# Reading a minibinder's interface with a glutathione binding-like protein

The target is a glutathione binding-like protein from Paraburkholderia, possibly a single domain of it. The binding site is mostly helical, bordered by loops.

Target sequence: MRRRKPERFPPRQDRRAPFICDEQTHAEVRERARDTIAVSFTDIERKLGDGREYAALSGYSIADPMLLVLYRWGLRIDMPMQTGYPAWTALARRILSRPAVQRALNSEGLEFHV

Starting 64-residue minibinder: MSEIKELEKFPEKTFDEEVKYYAKKFKKMMKAFKILDKDSKGLSDDFKTAEKLMKEAFKEIKNN

Co-folded model of the target and the binder:
Amino acid sequence: MRRRKPERFPPRQDRRAPFICDEQTHAEVRERARDTIAVSFTDIERKLGDGREYAALSGYSIADPMLLVLYRWGLRIDMPMQTGYPAWTALARRILSRPAVQRALNSEGLEFHV
Amino acid sequence: MSEIKELEKFPEKTFDEEVKYYAKKFKKMMKAFKILDKDSKGLSDDFKTAEKLMKEAFKEIKNN
């Protein structure tokens, strides 16, 4: 089944260059999404590089689960998390070592190793 | 998405600026990750886990 959004009208005029390939357009959108992630990941890694124990200098916070999830999502899209983001990797290991985090992961039936 | 909005409900304007920074990055990157995960259900399962972990951390902070 063709998946396309219904447009309000057909384009005012069919002047779109022949649509060379939806795959090329999707590839460009995905590449921009990856670039956005890479920039933000670099910013986060730089911030984490000052010796802090948790994401915030004030201590363990709700930012730590957010960073753990982002780390896992990075792994899912094949980002080089362990080699390219060493401070974040160390943080993820510290968060995962918390008994409460392990209990939450176990209650969801999830395995998460770094 | 409701857990991100729960973060925005934190009552103090002096709420940790670093946590605000991470929340903004999380929202921006979530949109990007959704573009990349069009063929997988993995992000949905990870998001449910993230919601639980954030709720538990939030309770610890609030109950102090």

The binder meets the site mainly through its second and third helices. Structures and outcomes are all computed, with each change judged by a model's assessment of the interface rather than by experiment. Each variant makes replacements in the binder and is compared with the current lead, initially the starting design.

## M30F + K52L + M54F

What follows from placing two phenylalanines and a leucine on helices 2 and 3?

Result: Predicted binding is about the same. F30 still meets target W73, and F54 adds target V69 to its neighbours P65 and M66. L52 stays against target A104 and E108 but cannot keep lysine's hydrogen bond to S107. Gains and losses may cancel.

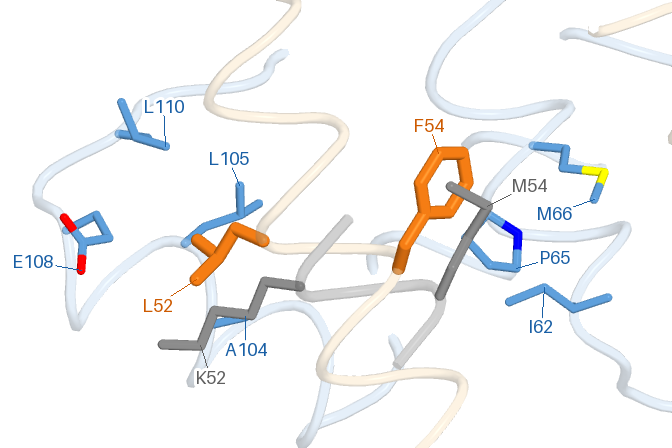
K52L and M54F near target P65, M66, A104 and E108, with old side chains gray, new ones orange and target residues blue. Throughout, dashed lines are the polar contacts of just the one model drawn; some don't hold up in repeat predictions, and the text doesn't count them.

## L53M

How does a more flexible hydrophobic residue fare in helix 3?

Result: Computed binding hardly moves. Leucine rests against target P65, V101 and A104, while methionine lies against A104 and L105, apparently an even trade of nonpolar contacts.

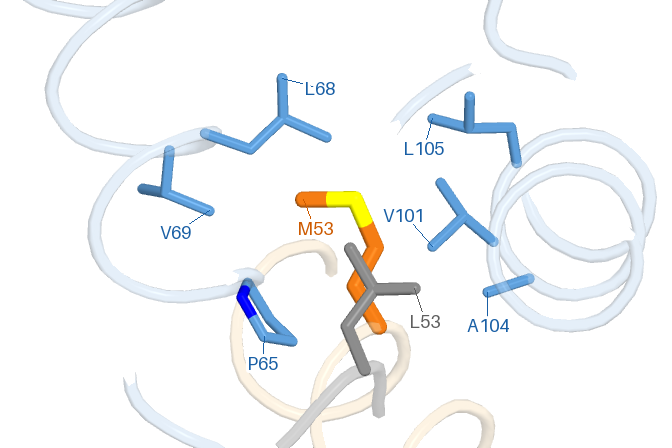
L53M among target P65, V101, A104 and L105.

## M29V + K38R + A50Q

What happens when position 29 shrinks, loop position 38 stays positive and position 50 turns polar?

Result: Predicted affinity is essentially unchanged. V29 keeps target L70 but no longer reaches I37, S40 or F41. R38 approaches the like-charged target R30, and Q50 retains the contact with target V69. The contacts suggest a cost that the outcome does not show.

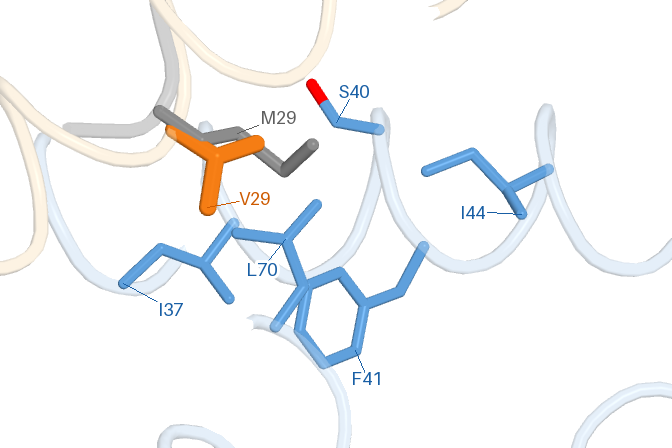
M29V beside target I37, S40, F41 and L70.

## A23D + K25A + K38E

What does a shift toward negative charge in helix 2 and the following loop do?

Result: Predicted binding holds level. A25 gives up lysine's salt bridge to target D43 and its contact with S40. D23 still adjoins target M66, and position 38 remains without a steady partner. The D43 bridge seems dispensable in this combination.

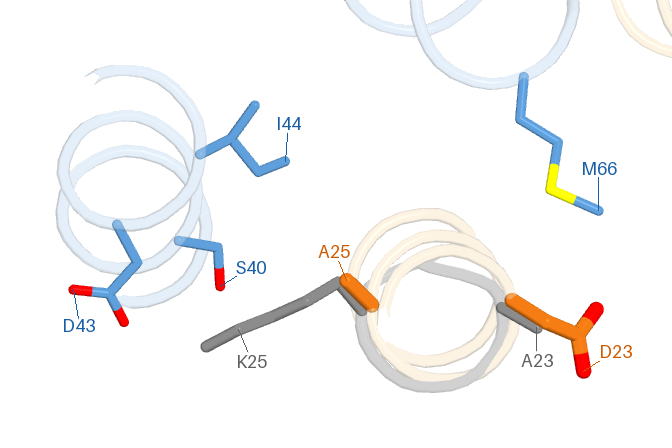
K25A and A23D with target S40, D43 and M66.

## E6I + F15S + K20E

How does the design respond to these replacements in helix 1 and early helix 2?

Result: There is no clear change in computed binding. Positions 6 and 20 have no lasting target contact either way, and S15 loses only phenylalanine's faint touch on target I62. Binder F10 now meets I62 in place of V19.

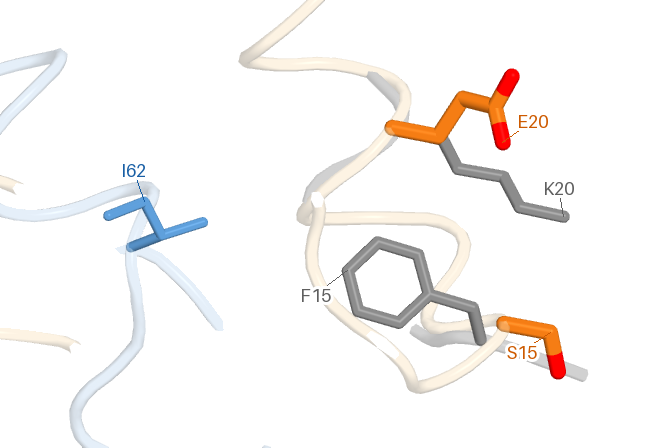
F15S and K20E, shown with target I62.

## E60M

What comes of exchanging an acid for methionine late in helix 3?

Result: Predicted affinity stays put. Glutamate only grazes target Y60, R98 and A100, and methionine merely brushes Y60 and R98, so it probably buries little surface.

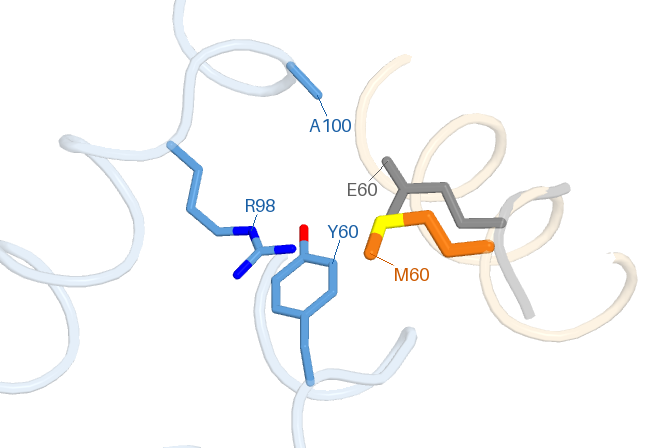
E60M near target Y60, R98 and A100.

## F10Y + E18R + K28N

What is the effect of adding a loop hydroxyl while reversing one charge and removing another in helix 2?

Result: Predicted binding is weaker. Binder E18 forms salt bridges with target K47 and R52 and a hydrogen bond to the L57 backbone. Arginine loses these and brings positive charge close to R52, while binder Y22 loses its bond to the target A55 backbone. Charge reversal is the likeliest cause, although N28 also leaves target T36. Position 10 has no steady contact before or after.

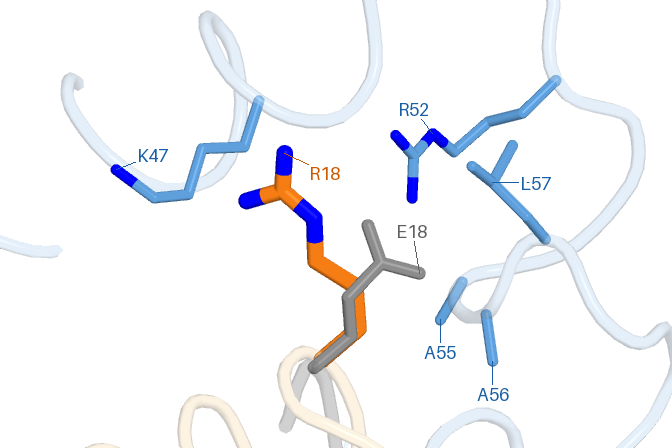
E18R facing target K47, R52, A56 and L57.

## I61K

How does lysine compare with isoleucine near the binder's C terminus?

Result: Computed binding goes up, and this variant becomes the current lead. Isoleucine lies against target S61, whereas lysine skims the loop from S58 to S61. Elsewhere, binder D39 gains a salt bridge to target R76, and binder A57 reaches S61. Lysine may suit this polar edge better, though its light contacts hardly explain the gain.

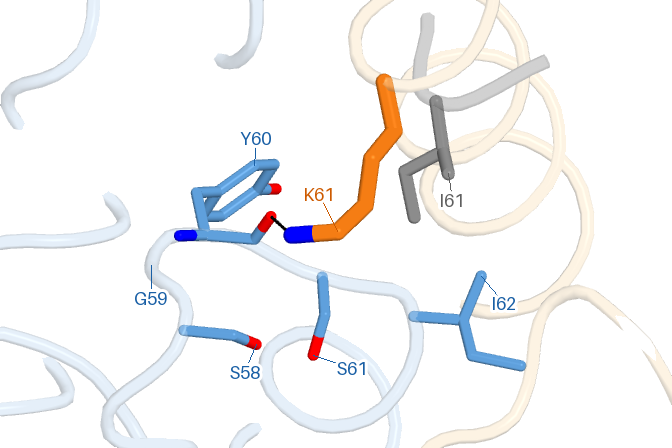
I61K along target S58, G59, Y60 and S61.

## F26Y

With K61 carried forward, what does a hydroxyl on this helix 2 ring do?

Result: Predicted affinity is lower. Both rings sit among target M66, V69, L70 and W73. With the neighbours unchanged, a plausible cost is burying a polar group in a hydrophobic patch. The bridge from binder D39 to target R76 also disappears.

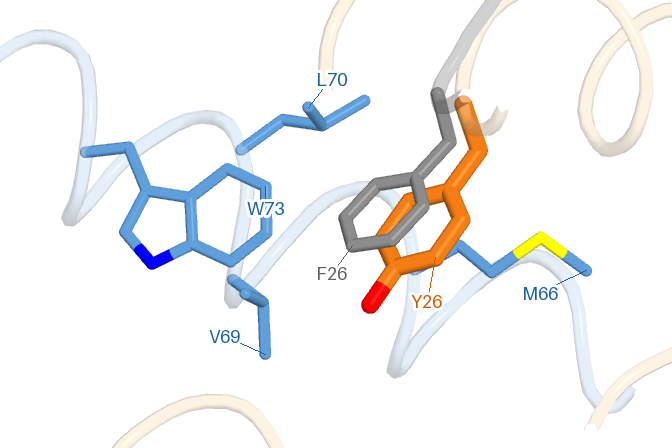
F26Y amid target M66, V69, L70 and W73.

## G42A

What does an added methyl group do early in helix 3?

Result: Computed binding is much as before. Alanine generally favors helices more than glycine does, but either residue only brushes target R76. Binder D39 loses its bridge to R76 here too, suggesting that this bridge matters little.

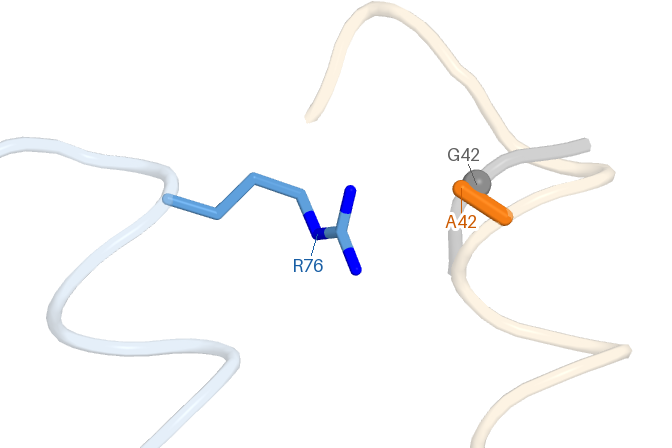
G42A next to target R76.

## F15M + D16W + L53F

How does the binder fare with one aromatic ring removed and two others introduced?

Result: Computed binding goes down. M15 shifts from target I62 to S58, G59 and S61, and W16 loses aspartate's hydrogen bond to target S58. F53 keeps target P65 and V101 while adding L68, V69, A104, L105 and L110. Broader contact does not ensure a better fit, but no single replacement can be blamed.

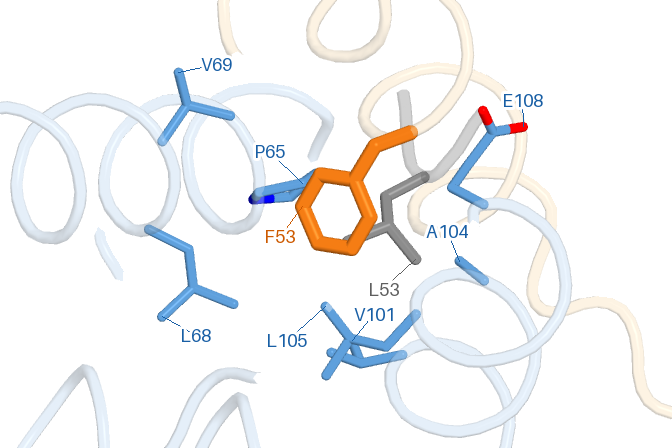
L53F among target P65, L68, V69, V101, A104 and L105.

## F33Y

What happens when this phenylalanine, later in helix 2, becomes tyrosine?

Result: Predicted binding is far weaker. F33 nestles among target I37, F41, L70, W73, G74 and I77, but tyrosine retains only W73 and I77. The pocket appears too snug and nonpolar for a hydroxyl, which probably displaces the ring.

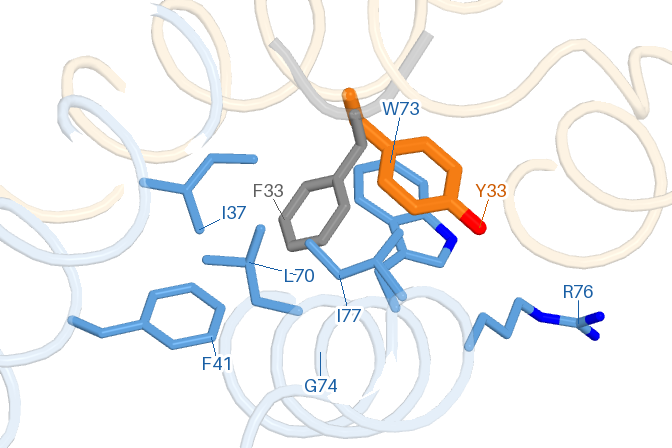
F33Y with target I37, F41, L70, W73, G74 and I77.

## F15S + E18S + K25I

What do two serines and an isoleucine do to helix 2?

Result: Predicted affinity is much lower. S18 loses the bridges to target K47 and R52 and the bond to the L57 backbone. S15 leaves target I62, and I25 trades the target D43 bridge for contact with I44. Earlier combinations tolerate F15S and the loss of K25, so removing E18 is the main suspect, though it is not tested alone.

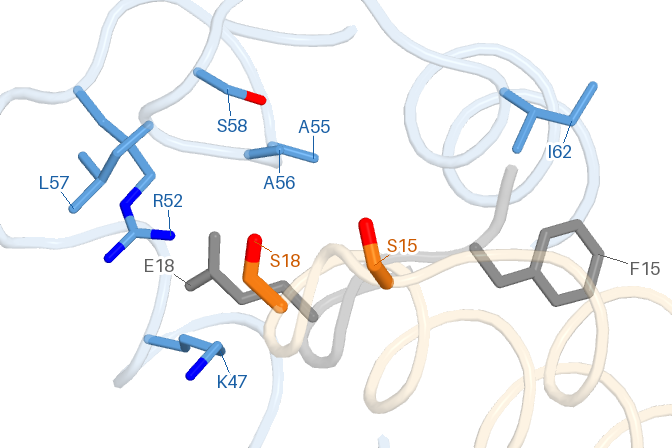
E18S and F15S near target K47, R52, L57 and I62.

## D45K + A50L + L53M

How does helix 3 respond to a charge reversal and two hydrophobic replacements?

Result: Predicted binding is stronger, making this the current lead. K45 reaches target L110, where aspartate has no steady partner. L50 adds target M66 to P65 and V69, and M53 adds target L68 to P65 and V101. Fuller filling of this nonpolar surface may explain the gain. L53M alone makes no difference in the starting design, and the separate contributions here are unknown.

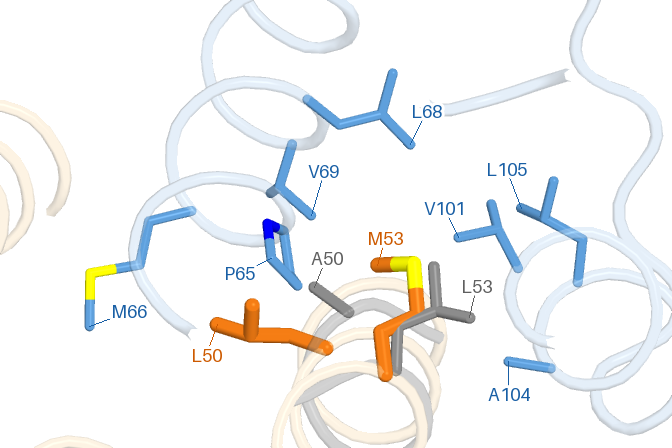
L53M and A50L against target P65, M66, L68, V69 and V101.

## G42A

What does this alanine do with K45, L50 and M53 now carried forward alongside K61?

Result: Computed binding falls. Position 42 still makes only glancing contact with target R76. Far away, binder K61 loses a hydrogen bond that it makes to target S58 in the current lead. Local contacts do not explain the difference from the earlier G42A variant, so the effect may depend on the surrounding sequence.

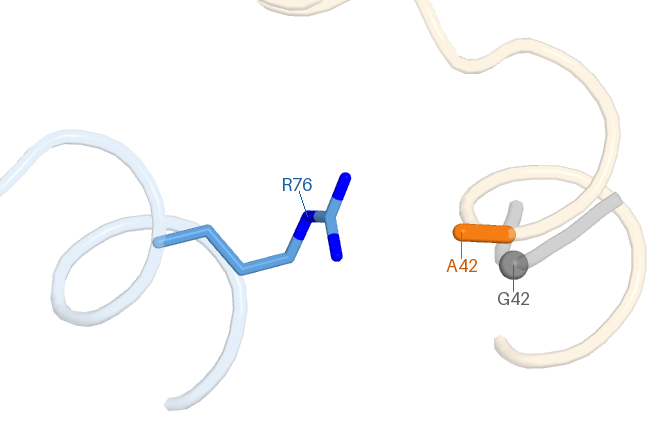
G42A beside target R76.

## M29L

How does a branched side chain of similar size serve at position 29?

Result: Predicted affinity is about equal. Leucine preserves methionine's contacts with target I37, S40, F41 and L70. Together with the earlier valine, this suggests that several aliphatic shapes are acceptable.

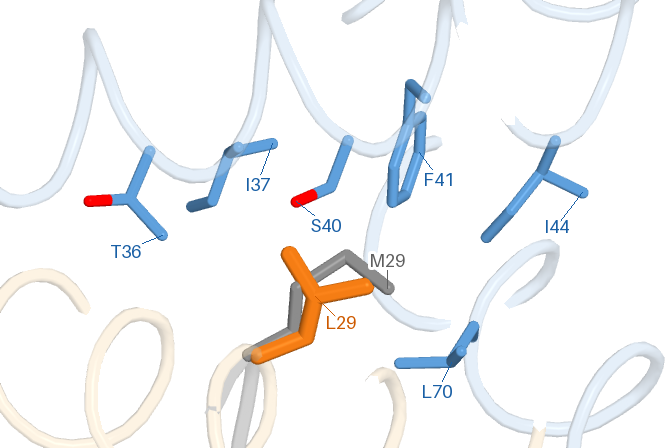
M29L against target I37, S40, F41 and L70.

## T14V + G42A + T49A

What happens when G42A is combined with replacing two threonines?

Result: Computed binding neither rises nor falls appreciably. Position 14 stays clear of the target, A42 still grazes target R76, and position 49 moves from target A104 and L105 to E108. These contacts do not reveal why the drop seen with G42A alone is absent.

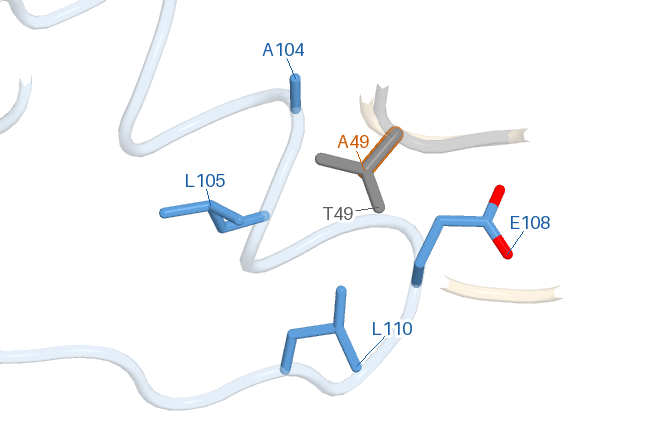
T49A near target A104, L105 and E108.

## E12K

What is the effect of reversing a charge in the binder's first loop?

Result: Predicted binding shows no real change. Neither residue has a steady target contact, so this charge probably faces solvent.

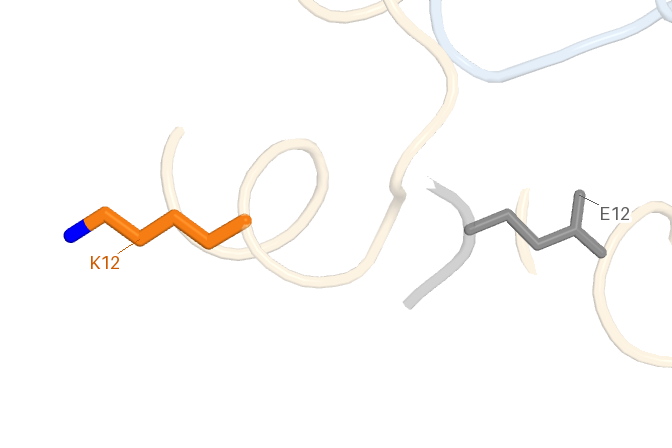
E12K, with the old binder laid onto the new pose and no target residue close enough to draw.

## The final design

The best design overall carries D45K + A50L + L53M + I61K. Its predicted binding is far stronger than that of the starting design, and its interface is modelled with confidence.

Final sequence: MSEIKELEKFPEKTFDEEVKYYAKKFKKMMKAFKILDKDSKGLSKDFKTLEKMMKEAFKEKKNN

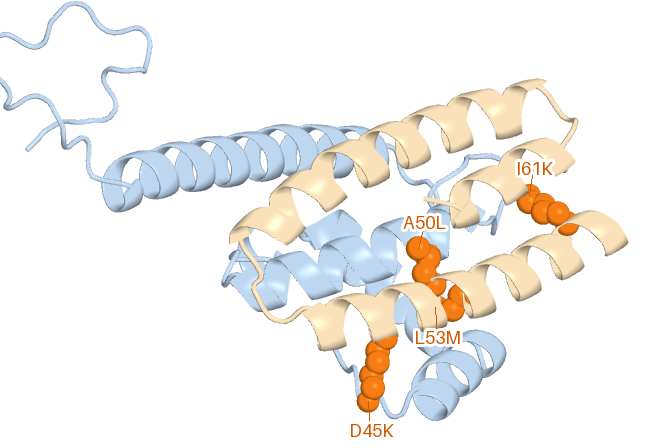
The whole final complex, with the target pale blue, the binder pale orange and side chains that differ from the start as orange spheres.

## What this target wants from a binder

The predictions favor phenylalanine at binder positions 26 and 33, set into the hydrophobic surface around target L70 and W73. Tyrosine is best avoided at both, especially 33. They also favor glutamate at binder position 18, facing target K47 and R52, since both combinations that remove it lower predicted affinity.

On helix 3, the favored arrangement is L50 and M53 against the nonpolar patch around target P65, introduced together with K45. Lysine is preferred to isoleucine at position 61, beside the target's S58 to S61 loop. Glycine is the safer choice at binder position 42, while position 29 accepts either methionine or leucine.

Extra hydrophobic bulk is not reliably rewarded, and the peripheral replacements at binder positions 12 and 60 leave computed binding about where it was.